The surface this nanobody covers is a helical stretch near the C-terminus of its target, together with a neighboring strand and loops, where nonpolar side chains lie among charged and polar ones. The target is a LytTR family transcriptional regulator DNA-binding domain-containing protein from Paenibacillus, possibly just one domain of it.

Target sequence: MFLSLTKDVEGKSGFYQIKPDDVLYLSHEDGRVLFHLKNEEYTALGSLKYFYAALNASGYRYEKVDRNTVVNMDNVVLIDQNRGMLYFDEKISPYSKSCTIALTNYRSIVKQIMAINPSLIIN

Starting nanobody: QVQLAESGGGLVQPGGSLRLSCSASGGTFSDYTMGWYRQAPGKQRELVASIWKGDSGHTNYADSVKGRFTISRDNVEKRVYLEMNNLKPEDTAVYYCNAVSSDDDYWGQGTQVTVSS

All structures and binding effects here come from computer models and are not experimental findings. Residues are numbered sequentially along each chain, not by an antibody scheme. Every edit is in the nanobody, and each mutant is compared with the parent sequence, meaning the best design so far.

What does W52Q do in CDR2, where tryptophan hydrogen-bonds to target N56 and lies against R61, M73, Q112 and I116? It is predicted to be severely damaging. The model cannot place this mutant reliably, perhaps because a slim, polar glutamine cannot replace a broad ring on the nonpolar M73 and I116.

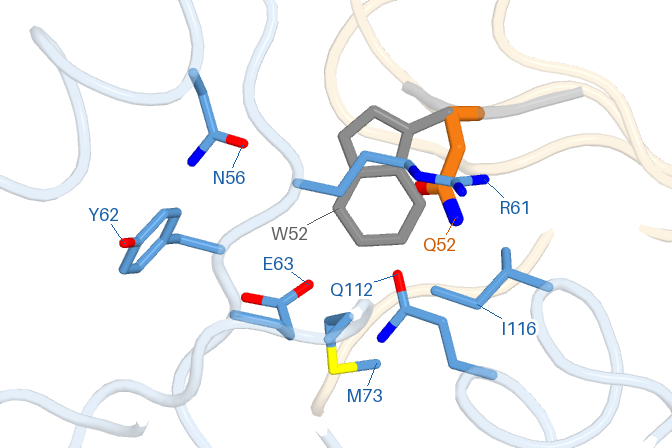
W52Q laid onto the parent's pose near target R61, M73 and I116, with the old side chain gray, the new one orange and target residues blue. Here and below, any dashes link polar atoms that lie close in one sampled model; the description keeps to bonds found in a majority of the models.

How does T33S fare in CDR1, where threonine touches and hydrogen-bonds to target Q112? The edit is predicted to be very harmful, leaving no dependable bound structure. Serine keeps the hydroxyl, so the missing methyl group may matter for filling space or steadying the loop.

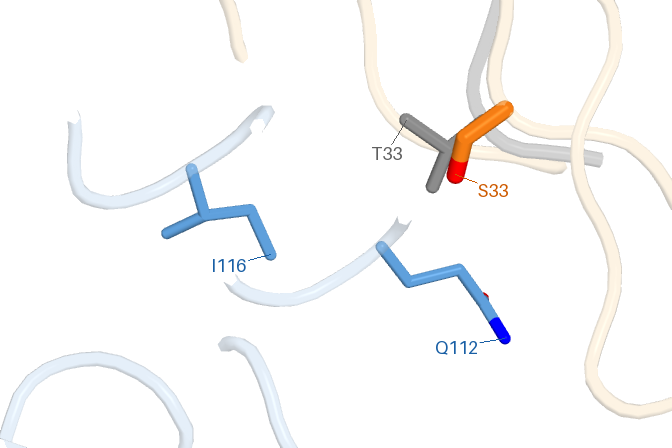
T33S beside target Q112 and I116.

What about D104H, at a CDR3 aspartate that only grazes target S108? This is predicted to be harmless, with no real gain, so the parent sequence stays. Histidine is just as peripheral, and the loss of a hydrogen bond from nanobody S102 to the backbone of target K64 has little apparent cost.

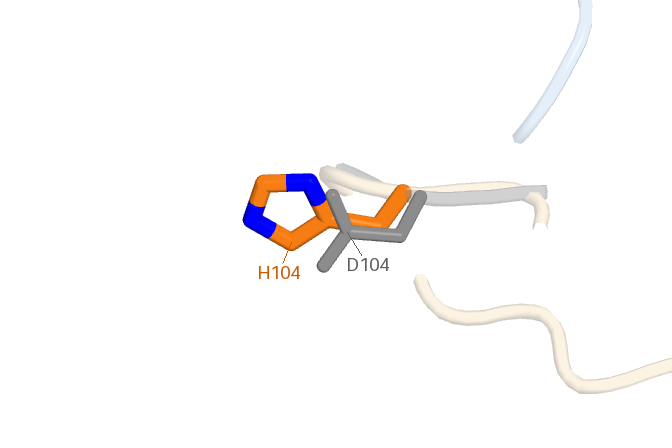
D104H, with no target residue close enough to draw.

What happens when W52F and S102Y are made together? W52 meets the target patch around M73 and I116. In CDR3, S102 touches target E63 and I109, hydrogen-bonds to the K64 backbone, and uses its own backbone to bond to N105 and S108.

The pair is predicted to be advantageous and becomes the parent sequence. F52 gives up the N56 hydrogen bond and the Q112 contact but still covers N56, R61, M73 and I116. Y102 spreads over K64, V65, N105 and I109, keeps its backbone bonds and adds a side-chain bond to N105. Nanobody N60 also reaches target P118. Wider packing may explain the gain, but neither edit can be credited alone.

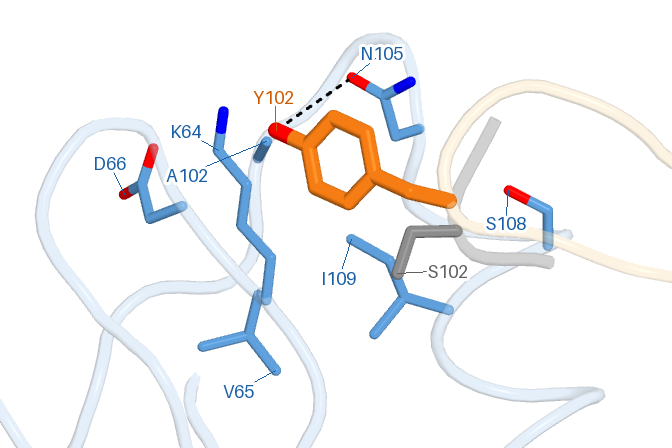
S102Y among target K64, V65, N105, S108 and I109.

What follows from S50H with Y102N, replacing a CDR2 serine that touches target A115 and bonds to its backbone, and the tyrosine lying across K64, V65 and I109? The combination is predicted to be highly damaging, and no trustworthy pose emerges. Histidine may crowd A115, or asparagine may leave the tyrosine's patch uncovered; the effects cannot be separated.

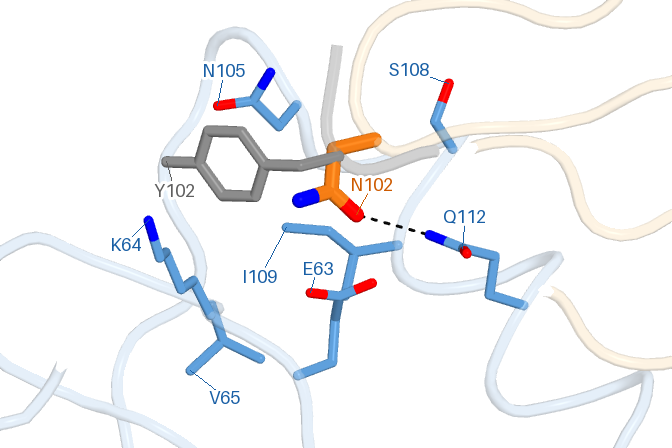
Y102N near target K64, V65, N105 and I109.

How does H58Y affect CDR2, where histidine rests against and hydrogen-bonds to target R61? It is predicted to be helpful and is carried forward. Tyrosine stays against R61 and also reaches I116, hydrogen-bonding to its backbone, so its greater length probably lets it span the two. Elsewhere, target Q112 loses its contacts with nanobody T33 and gains a bond to the backbone of nanobody S101.

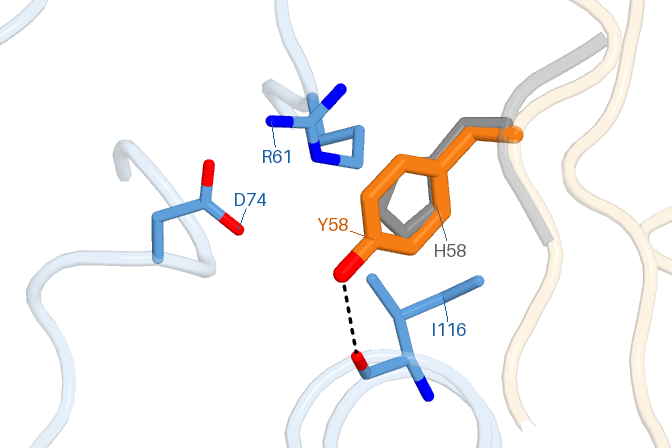
H58Y with target R61, D74 and I116.

What comes of combining T33Y and S50F, when T33 now touches target I116 and S50 bonds to the A115 backbone? These edits are predicted to be strongly harmful, with no credible placement of the nanobody. Two large rings may not fit so close to the target helix, and phenylalanine cannot make serine's hydrogen bond. Either edit could be responsible.

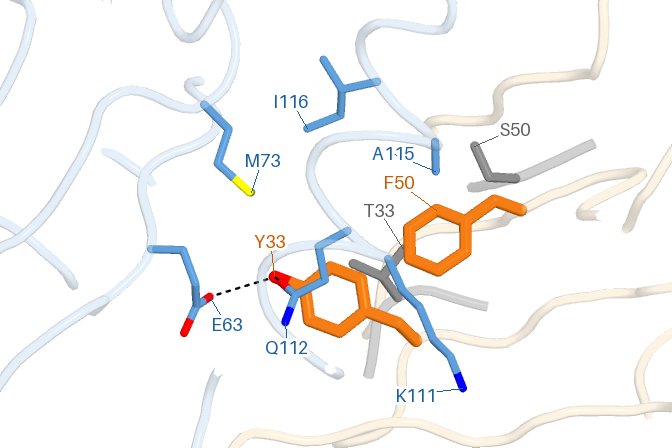
T33Y and S50F near target Q112, A115 and I116.

What is the effect of K53L, at a CDR2 lysine that forms a salt bridge with target E63 and hydrogen bonds with target Y52 and Q112? It is predicted to be very damaging, and the binding pose becomes uncertain. Leucine has neither a charge nor a side-chain donor, so it probably leaves this polar site unsatisfied.

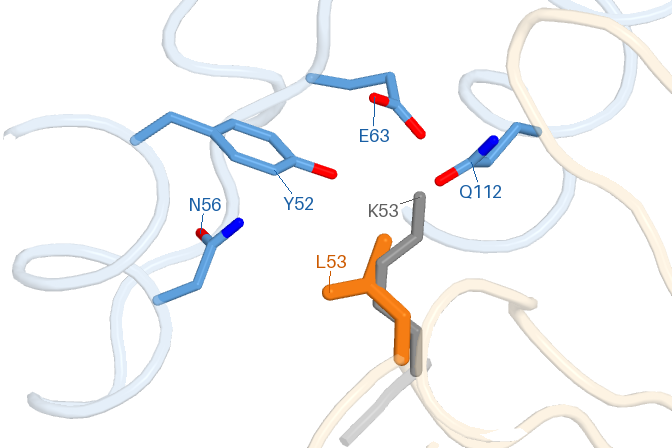
K53L facing target Y52, N56, E63 and Q112.

Where does F52Y lead, adding a hydroxyl to the ring that covers target N56, R61, M73 and I116? The mutant is predicted to be harmful by a wide margin. Tyrosine hydrogen-bonds to target E63 and keeps R61 and I116, but leaves N56 and M73. Nanobody T33, Y37 and L47 lose their contacts with target I116, K111 and A115, respectively, though N60 gains one with A115. The hydroxyl seems to shift the fit, at a cost one new bond cannot repay.

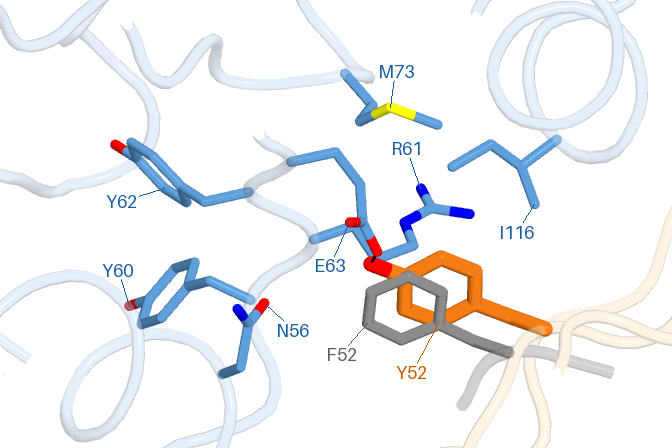
F52Y among target N56, R61, E63, M73 and I116.

And F52H, which puts a smaller ring in place of that same phenylalanine? This is predicted to be severely harmful. Histidine keeps only target R61 and I116. Like tyrosine, it loses N56 and M73, suggesting that the site needs a largely nonpolar ring that reaches the methionine.

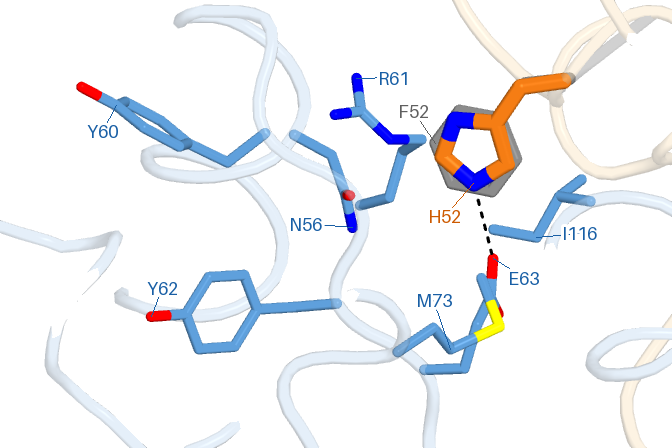
F52H with target N56, R61, M73 and I116.

How does the interface respond to D105Y, at a CDR3 aspartate that is salt-bridged to target K111? The edit is predicted to be tolerated but no improvement, and is not kept. Tyrosine lies along target R107, S108 and K111, and this packing may offset the lost charge pair. Nearby contacts also shuffle: nanobody Y37 leaves K111, and target Q112 bonds to T33 instead of K53 and S101.

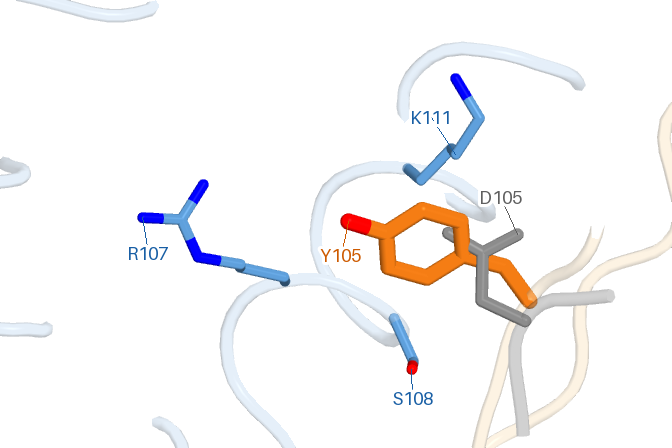
D105Y alongside target R107, S108 and K111.

What does Y58V do to a position that spans target R61 and I116? It is predicted to be strongly damaging. Valine touches only R61, losing both the packing and the backbone hydrogen bond at I116, and Q112 again switches to nanobody T33. The short, branched side chain apparently lacks tyrosine's reach and flat face.

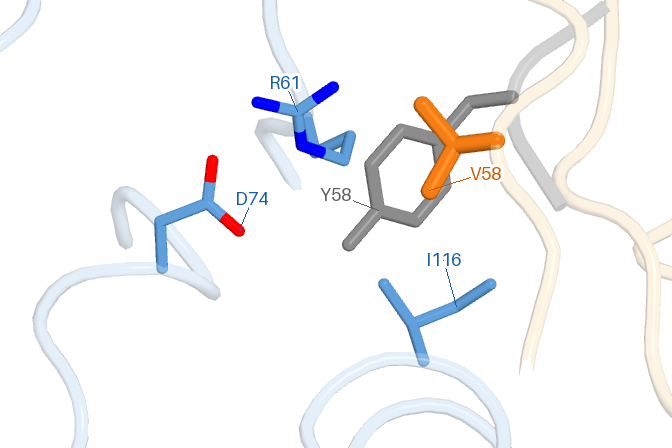
Y58V near target R61, D74 and I116.

What about S101L in CDR3, where serine's backbone hydrogen-bonds to target S108 and Q112? The change is predicted to be highly harmful and yields no reliable complex. Leucine has the same backbone groups, so those contacts do not explain the result, though its bulk may disturb the loop.

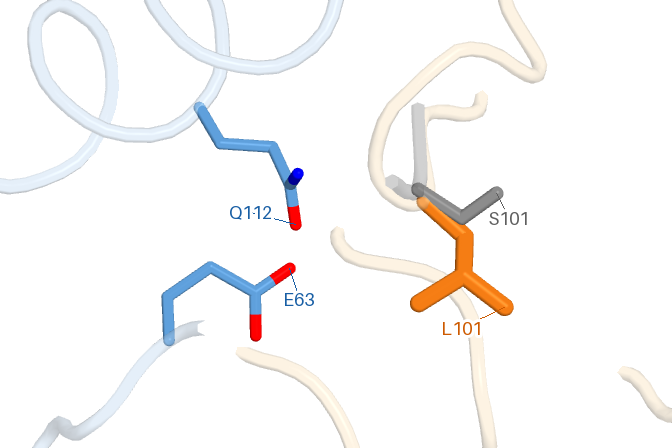
S101L laid onto the parent's pose near target E63 and Q112.

How does T33S behave in the current parent sequence, where threonine touches target I116 rather than Q112? It is again predicted to be very damaging, with the pose unresolved. The same result in two backgrounds strengthens the case that the methyl group matters.

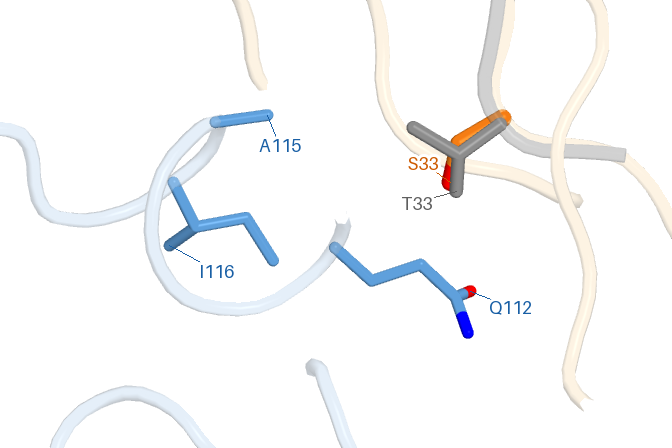
T33S near target Q112, A115 and I116.

What results from T33I with D103K, changing the threonine against target I116 and a CDR3 aspartate hydrogen-bonded to target N105? The pair is predicted to be severely damaging, and the model settles on no convincing arrangement. Isoleucine adds bulk and removes a hydroxyl, while lysine reverses a charge and may break the N105 bond. Neither can be singled out.

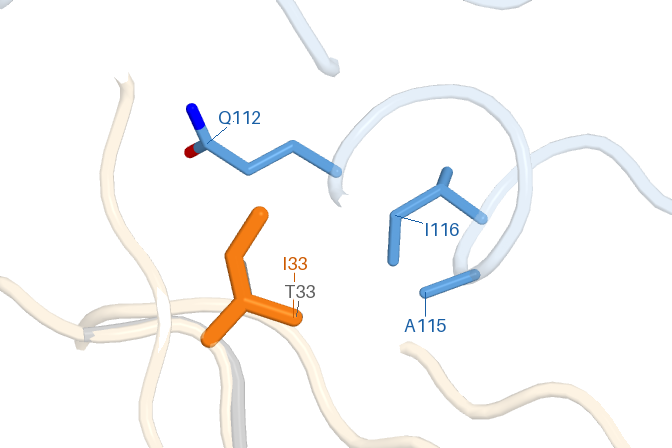
T33I laid onto the parent's pose beside target Q112, A115 and I116.

What does D104K bring, reversing the charge of the aspartate that just brushes target S108? It is predicted to be advantageous and joins the parent sequence. Lysine hardly meets S108 either. Elsewhere, nanobody T33 regains target Q112 and Y102 gains a bond to N105, while K53 loses its bond to Q112 and S101 loses those to S108 and Q112. The contacts do not explain the gain. Since histidine made no difference here, an indirect effect of the positive charge is possible, but removing aspartate is evidently not enough.

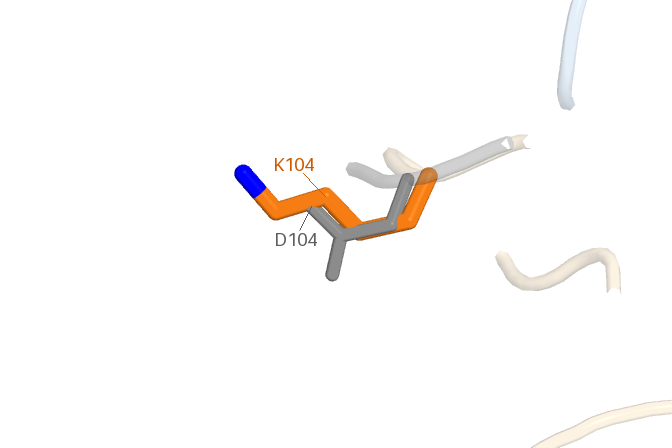
D104K, with no target residue near enough to be shown.

The best design overall carries W52F, H58Y, S102Y and D104K. It is predicted to be a large improvement on the start, with a confidently modelled interface.

Final nanobody: QVQLAESGGGLVQPGGSLRLSCSASGGTFSDYTMGWYRQAPGKQRELVASIFKGDSGYTNYADSVKGRFTISRDNVEKRVYLEMNNLKPEDTAVYYCNAVSYDKDYWGQGTQVTVSS

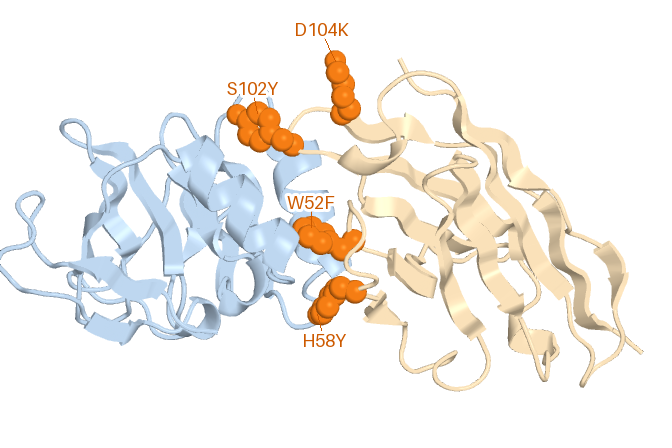
The whole final complex, with the target pale blue, the nanobody pale orange and side chains that differ from the start as orange spheres.

For this target, the predictions favor well-fitted aromatic rings at three nanobody positions: phenylalanine at 52 against target M73 and I116, tyrosine at 58 across R61 and I116, and tyrosine at 102 over K64, V65 and I109, although F52 and Y102 were only introduced together. They also favor keeping threonine at 33 beside target Q112, lysine at 53 opposite E63, serine at 101 and probably serine at 50 against A115. Framework Y37, W107, L47 and N60 complete the interface along target K111, A115 and P118, but were never varied.

There is more freedom at the edge, where the predictions accept aspartate or tyrosine at 105 and prefer lysine at 104. They argue against glutamine, histidine or tyrosine at 52, valine at 58, serine at 33 and leucine at 53 or 101. Larger side chains at 33 and 50 are also best avoided, though that evidence comes only from paired edits.